Engineer: The target is ribosomal RNA large subunit methyltransferase H from Bacillota: MIKIKFIVIGSLKEDYLVKMEKEYLKRLSKYASVNITEFKETPFEANKLTKETINKIVSLEDKKILEKINKEDVLILLDLKGKSLTSEEFSFKLNDYISNLRGDIVISIGGPLGVSEELRNRANLRLKLSDLTFTHQFTRILILEQLYRAFKIINHENYHY

The starting minibinder is: MESVEEQIARLLVQLMELLAEFRRGDDNVEGFEALLVELRELLRRARADGSQSPEQIEFIEDMIAYAEQIKREARARQEARRQ

Here is the predicted structure of the unmutated complex.
């Protein structure tokens, strides 16, 4: 069974979101061993942000992500500057990674200030879920649904729910 | 009476169900319209209720924005099928 590691900057703060995440993880368990590692967001004051302070915060947060990624891992990075894929396109890409997998699949969500160029350069796929900017909590739910749909397609199953 | 948090949870389930239908090729524009009516009322209620955190308000706003996006995509796909 392949391993999928979510490595994220942020947390779910509501019981109903935690329950929904658990339900998706249960559904995904038929296809993969899925683990989630959360790192705390760096606090900041929006009115005090400069390009330099943003780069420092993003670099520190993304270093935590990079330290959890092995050389052989496939990194799927959620990135507003990435590619928009249909469910079929994402399922094809995912299946190709699985077929050639030598490490784990890592799915990562950066902090609220974005992602570093180093993390973008490491990514095997930079995935854009929407042209809209969503909160961390909503993004967490969307990527789980997208991943579940992708596995349903890979296994030629009808998508239900 | 259903709490704001209970409404968020229930409407999120409905959104994810409509999304699943859309991804299977079902262009349920009317379903998204009905959901959006409820979500907009929930947003008004949540803003009036001083106990809701900014994060909870933002989550409702995200649900609305996403539901509007997928509704537009469903409508566009529905129109293309009529060609």
């Amino acid at each position: 069974m392949i391993k999928i590691k979510f490595i994220v900057i942020g947390s779910l703060k509501e019981d109903y979101l935690v329950k929904m995440e658990k339900e998706y993880l249960k559904r995904l368990s038929k296809y993969a061993s899925v683990n989630i590692t959360e790192f705390k967001e760096t606090p900041f004051e929006a009115n005090k942000l400069t390009k330099e302070t943003i780069n420092k915060i993003v670099s520190l947060e993304d270093k935590k992500i990079l330290e959890k990624i092995n050389k052989e891992d496939v990194l799927i990075l959620l990135d507003l500057k990435g590619k928009s894929l249909t469910s079929e396109e994402f399922s094809f890409k995912l299946n190709d990674y699985i077929s050639n997998l030598r490490g784990d699949i890592v799915i990562s969500i950066g902090g609220p200030l974005g992602v570093s160029e180093e993390l973008r350069n490491r990514a095997n796929l930079r995935l854009k879920l929407s042209d809209l900017t969503f909160t961390h909590q909503f993004t967490r739910i969307l990527i789980l649904e997208q991943l579940y749909r992708a596995f349903k397609i890979i296994n030629h199953e009808n998508y239900h729910y | 009476m259903e709490s704001v948090e209970e409404q968020i949870a229930r409407l999120l389930v409905q959104l994810m169900e409509l999304l699943a239908e859309f991804r299977r090729g079902d262009d349920n524009v009317e379903g998204f319209e009905a959901l959006l009516v409820e979500l907009r009322e929930l947003l008004r209620r949540a803003r009036a209720d001083g106990s809701q955190s900014p994060e909870q308000i933002e989550f409702i706003e995200d649900m609305i924005a996403y539901a509007e996006q997928i509704k537009r995509e469903a409508r566009a796909r529905q129109e293309a099928r009529r060609q």

Where do they meet?

Analyst: Binder helix 1 lies along target Tyr16, Met20, Glu145 and Tyr159, while helix 3 covers target Phe134, Thr135 and Phe138. Target Glu14 and Asp15 form an acidic edge. All the structures and binding effects here are computed, not measured.

Engineer: What does Glu5→Lys + Ala9→Met + Val13→Ala do in helix 1?

Analyst: Predicted affinity decreases sharply. Lys5 removes a like charge near target Glu14 and joins Met9 against target Tyr16. Further along, however, binder Met16 loses target Met20 and Ile141, and binder Leu19 loses target Glu145, suggesting that the helix sits less snugly.

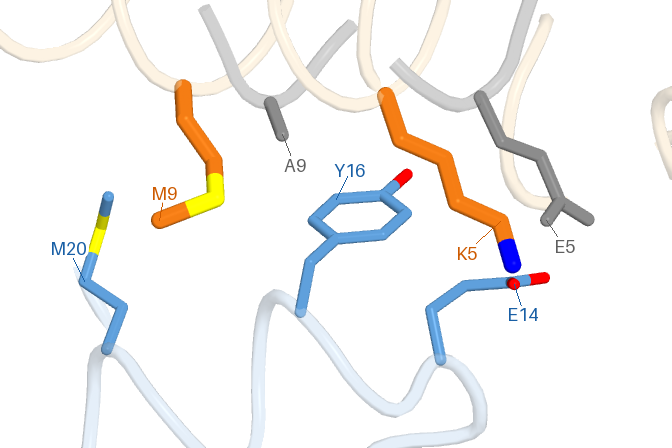
Glu5→Lys and Ala9→Met near target Glu14, Tyr16 and Met20, with old side chains gray, new ones orange and target residues blue. Here and below, any dashes link polar atoms that lie close in one sampled model; the text follows the consensus of the predictions, so the two can differ.

Engineer: And Ala9→Trp + Met16→Tyr + Ala65→Ile?

Analyst: A large predicted loss, with no reliable placement of the binder. In the incumbent, our best design so far, Ala9 meets target Tyr16 and Met16 lies against target Met20, Ile141 and Glu145. Rigid rings may crowd those spots.

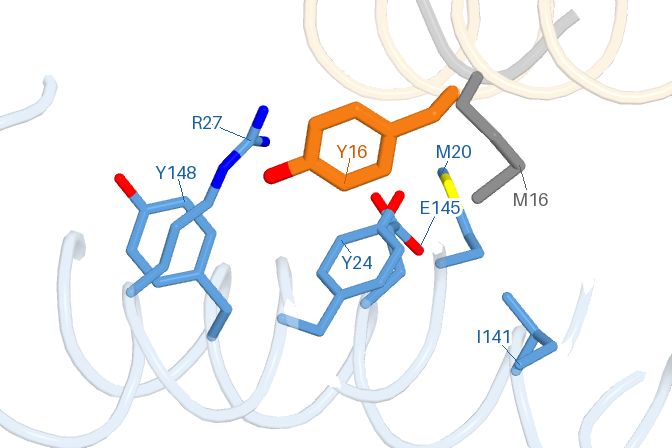
Met16→Tyr among target Met20, Tyr24, Ile141 and Glu145.

Engineer: How about Arg24→Tyr + Glu58→Ala + Phe59→Gln?

Analyst: That is expected to reduce affinity greatly. Binder Tyr24 trades a hydrogen bond to the target's Tyr159 backbone for one to Lys152. Ala58 only grazes target Thr135, and Gln59 keeps target Phe138 and reaches Tyr16 but gives up Leu17 and Gln137. A polar amide may suit this greasy patch poorly.

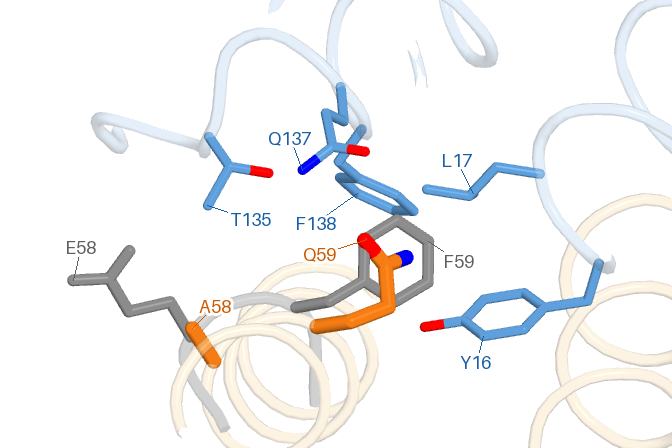
Phe59→Gln and Glu58→Ala beside target Leu17, Thr135, Gln137 and Phe138.

Engineer: What about Leu19→Tyr + Asp62→His + Tyr66→Lys?

Analyst: It is predicted to weaken binding severely, and the binder's position becomes uncertain. The incumbent's Asp62 hydrogen-bonds to the side chain and backbone of target Thr135, Tyr66 covers target Phe134, Phe138 and Leu142, and Leu19 meets target Glu145. Replacing both a polar anchor and an aromatic cover is plausibly costly.

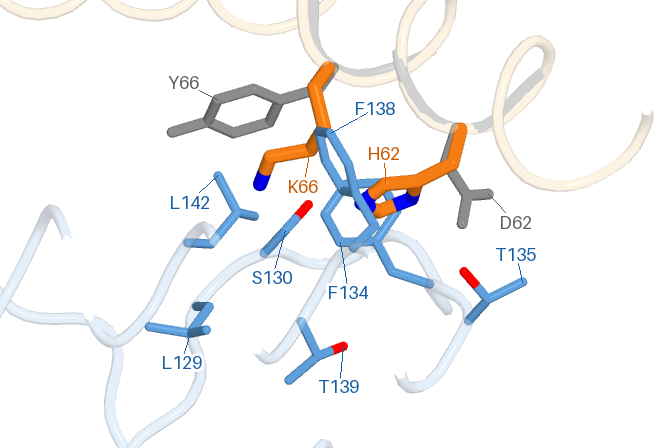
Asp62→His and Tyr66→Lys, overlaid on the earlier pose, near target Phe134, Thr135, Phe138 and Leu142.

Engineer: Take Ala9→Leu + Arg23→Ile + Ala65→Lys.

Analyst: Predicted affinity falls steeply, and no convincing complex emerges. Binder Arg23 makes a salt bridge with target Glu145 and hydrogen bonds with Gln146 and Arg149. Isoleucine's side chain can make neither kind of bond, though the enlarged residues at 9 and 65 may also contribute.

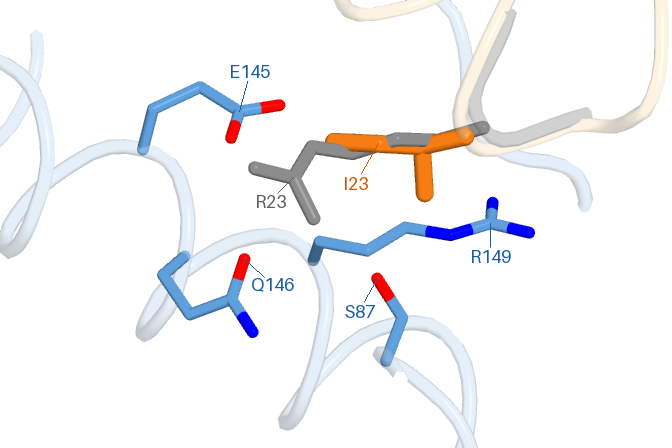
Arg23→Ile, overlaid on the earlier pose, facing target Glu145, Gln146 and Arg149.

Engineer: In helix 3, Glu55→Arg + Ala65→Phe + Tyr66→Thr?

Analyst: A heavy predicted loss, without a trustworthy pose. Arg55 reverses the charge that pairs with target Lys13, and threonine is probably too short to replace Tyr66 on the hydrophobic patch. Phe65 adds bulk where alanine just brushes target Leu132 and Phe134.

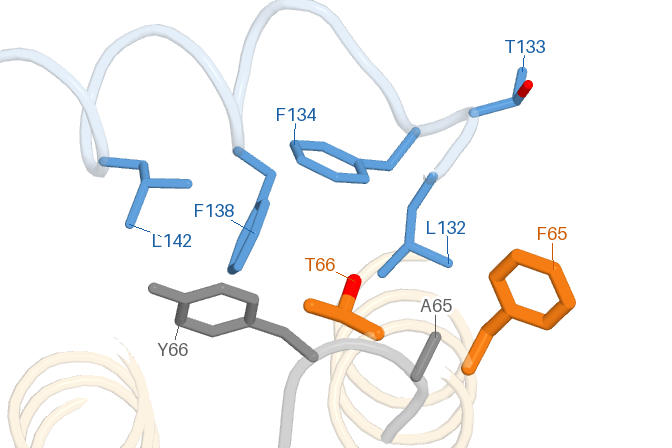
Tyr66→Thr and Ala65→Phe by target Leu132, Phe134, Phe138 and Leu142.

Engineer: What follows from Ala20→Phe + Met63→Trp + Gln69→Met?

Analyst: Affinity is expected to drop far, and the docking is unresolved. Binder Ala20 sits against target Tyr159 and Tyr161, and binder Met63 against target Phe138, so larger rings may not fit. Met69 also forfeits glutamine's hydrogen bond to target Ser130.

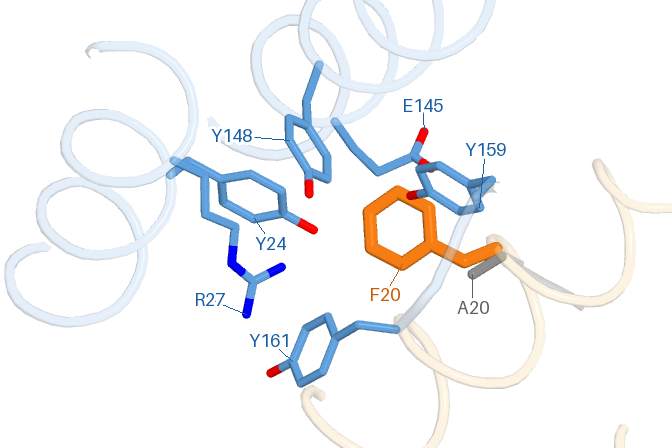
Ala20→Phe, overlaid on the earlier pose, near target Tyr24, Tyr159 and Tyr161.

Engineer: And Gln56→Arg + Phe59→Met + Gln69→Met?

Analyst: Predicted affinity increases, making this the incumbent. Arg56 turns a hydrogen bond with target Glu14 into a salt bridge, and Met69 rests on target Ser130 and Leu132. Met59 keeps only target Phe138, which binder Met63 loses. Charge pairing and new hydrophobic contact may outweigh those losses. Gln69→Met also appears in the previous design, so it is evidently tolerable in the right company.

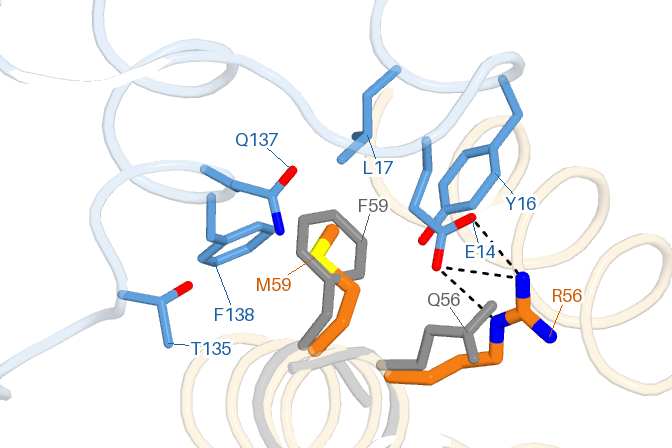
Phe59→Met and Gln56→Arg near target Glu14, Leu17, Gln137 and Phe138.

Engineer: On that background, Glu5→Lys + Leu19→Val + Arg82→Ala?

Analyst: This is predicted to strengthen binding, and all three substitutions carry forward. Lys5 bridges to target Asp15 while staying on Tyr16, Val19 still meets target Glu145, and Ala82 is away from the interface. Binder Met59 also gains target Leu17 and Gln137. Reversing the charge at the acidic edge is a plausible cause, but Lys5 is in the first design too, so it guarantees nothing alone.

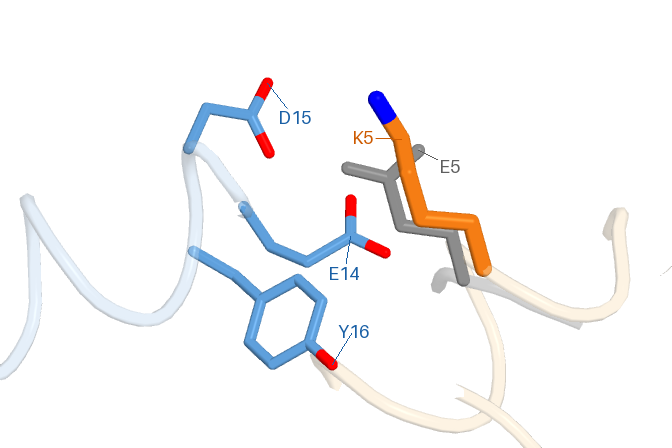
Glu5→Lys beside target Glu14, Asp15 and Tyr16.

Engineer: What of Ala20→Asp + Ala65→Gly + Ala67→Gly?

Analyst: Predicted affinity is essentially unchanged, so the incumbent stays. These alanines now have little or no target contact. Asp20 skims target Arg27 and Tyr148, Gly65 skims target Leu132, and Gly67 touches nothing steadily. Glycine generally destabilizes helices, but no net cost shows here.

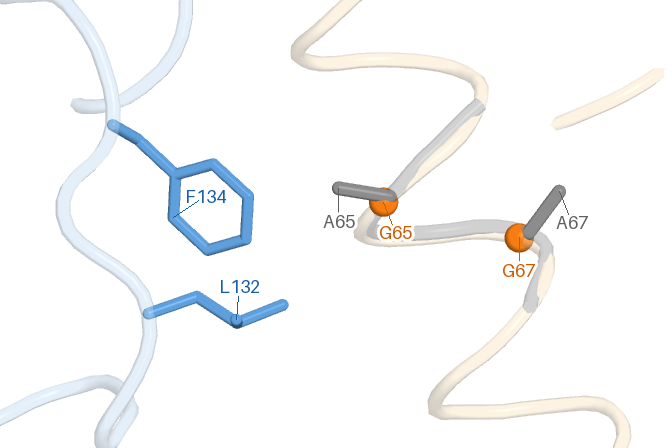
Ala65→Gly and Ala67→Gly with target Leu132 and Phe134.

Engineer: Consider Leu12→Tyr + Arg23→Tyr + Arg56→Glu.

Analyst: It is expected to reduce affinity drastically, leaving no dependable binding mode. Tyr23 cannot form a salt bridge with target Glu145, and Glu56 would put a negative charge beside target Glu14. Tyr12 may also crowd leucine's place on target Tyr16 and Met20.

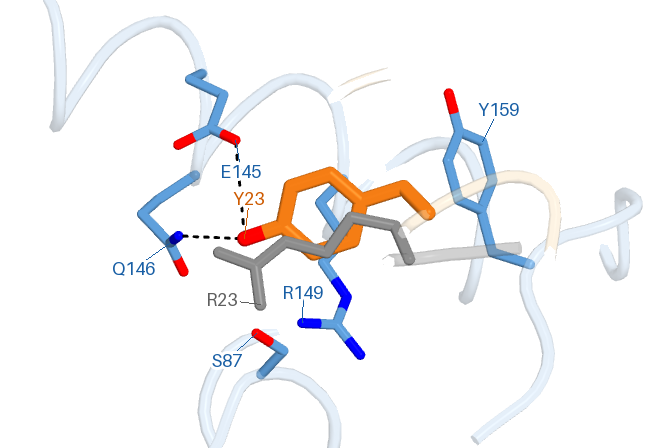
Arg23→Tyr near target Glu145, Gln146, Arg149 and Tyr159.

Engineer: And Val13→Pro + Ala20→Asp + Glu79→Ala?

Analyst: Predicted binding holds about level, and the incumbent remains. Pro13 settles against target Met20, which valine only brushes. Asp20 is again peripheral, and Ala79 makes no lasting contact. Proline usually disrupts helices, and the contacts don't explain its tolerance here.

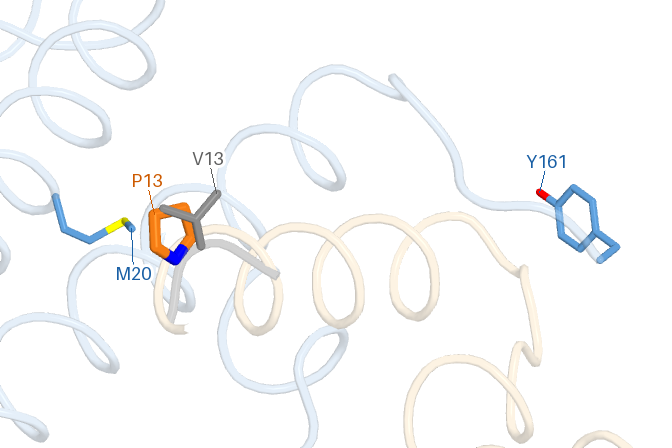
Val13→Pro beside target Met20 and Tyr161.

Engineer: How does Arg23→Glu + Arg56→His + Met59→Lys fare?

Analyst: It brings a major predicted loss, and the binder cannot be placed with confidence. Glu23 would face a like charge in target Glu145, mostly neutral His56 is a poor salt-bridge partner for target Glu14, and Lys59 would bring charge to target Leu17 and Phe138.

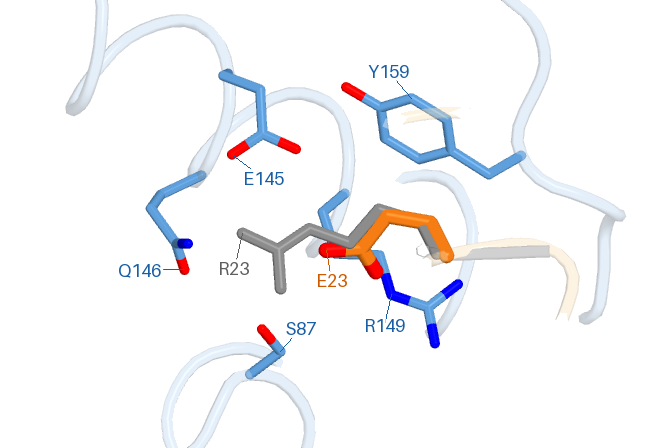
Arg23→Glu, overlaid on the earlier pose, by target Glu145, Gln146 and Arg149.

Engineer: What about Val13→Glu + Glu17→Ile + Arg23→Gln?

Analyst: Predicted affinity decreases, though less than with the other replacements of Arg23. Gln23 keeps the backbone hydrogen bond with target Arg149, but only hydrogen-bonds to Glu145 and loses Tyr159. Binder positions 13 and 17 have little or no target contact, so the missing salt bridge is the likeliest cause.

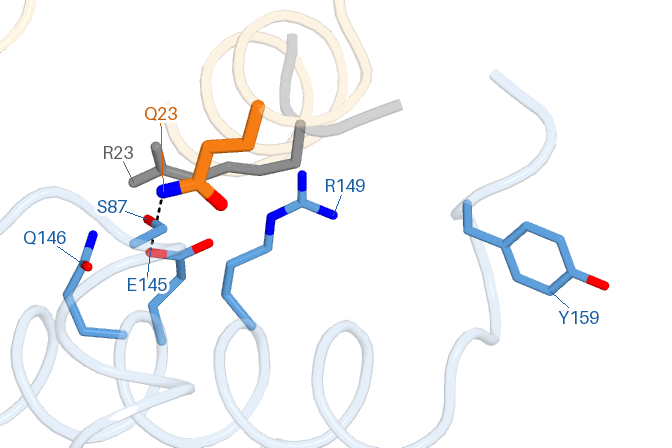
Arg23→Gln facing target Glu145, Arg149 and Tyr159.

Engineer: Then Met16→Leu + Glu58→Asp + Met63→Arg?

Analyst: That is predicted to weaken binding greatly, with no clear docking arrangement. Branched leucine may not match methionine's fit against target Met20 and Glu145. Asp58 has less reach toward target Thr135, and Arg63 would put a charge near target Phe138. Their effects can't be separated.

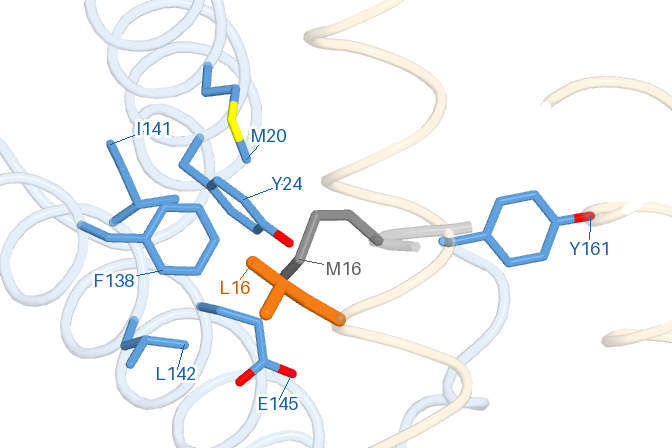
Met16→Leu among target Met20, Tyr24, Ile141 and Glu145.

Engineer: And Val19→Ile + Arg56→Ile + Glu58→Leu?

Analyst: Predicted affinity decreases substantially. Ile56 touches target Glu14 but cannot pair with its charge, and binder Lys5 switches from target Asp15 to Glu14. Ile19 hardly meets target Glu145, while Leu58 stays on target Thr135. Leaving the acidic edge only partly paired may explain the loss.

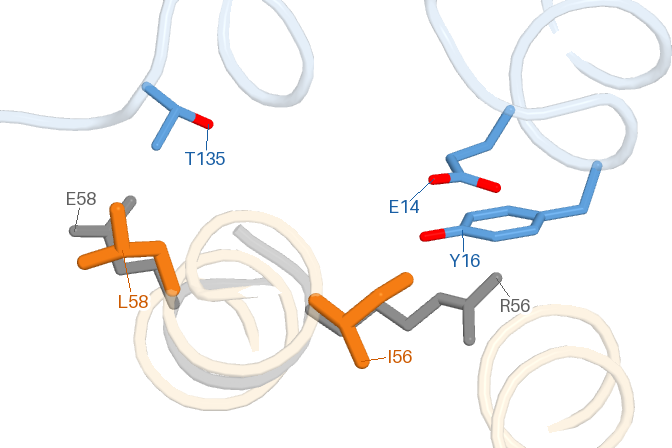
Arg56→Ile and Glu58→Leu near target Glu14, Tyr16 and Thr135.

Engineer: Which design is best overall?

Analyst: The one carrying Glu5→Lys + Leu19→Val + Gln56→Arg + Phe59→Met + Gln69→Met + Arg82→Ala. It has a confidently modelled interface and higher predicted affinity than the start. Its sequence is: MESVKEQIARLLVQLMELVAEFRRGDDNVEGFEALLVELRELLRRARADGSQSPERIEMIEDMIAYAEMIKREARARQEARAQ

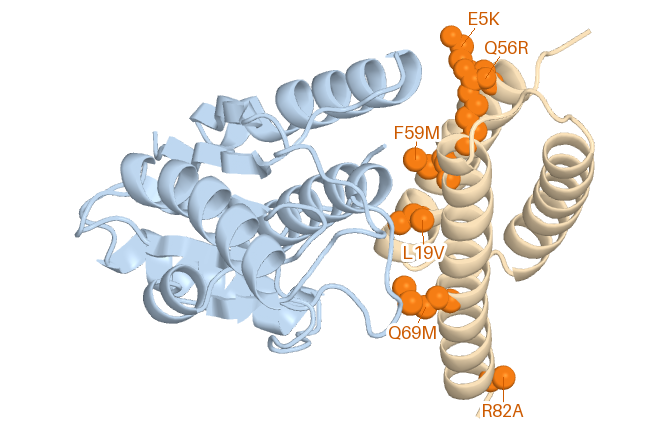
The whole final complex, with the target pale blue, the binder pale orange and side chains that differ from the start as orange spheres.

Engineer: So what does this target want from a binder?

Analyst: Every substitution comes in a group, so single-position preferences are inferences. The predictions favor positive side chains facing the target's acids: Lys5 at Asp15, Arg56 at Glu14 and Arg23 at Glu145. They favor nonpolar packing from binder Ile8, Ala9, Leu12 and Met16 along target Tyr16 and Met20, with compact Val19 beside target Glu145. On helix 3, they favor Asp62 hydrogen-bonding to target Thr135, and Met59, Tyr66 and Met69 covering the target's hydrophobic surface around Leu17, Leu132, Phe134, Phe138 and Leu142.

They argue against removing the positive charge at binder positions 23 or 56, adding bulk at 9, 12, 16 or 63, and putting polar residues at 59 or 66. Peripheral binder positions 13, 20, 65 and 67 tolerate some changes, though with no predicted gain.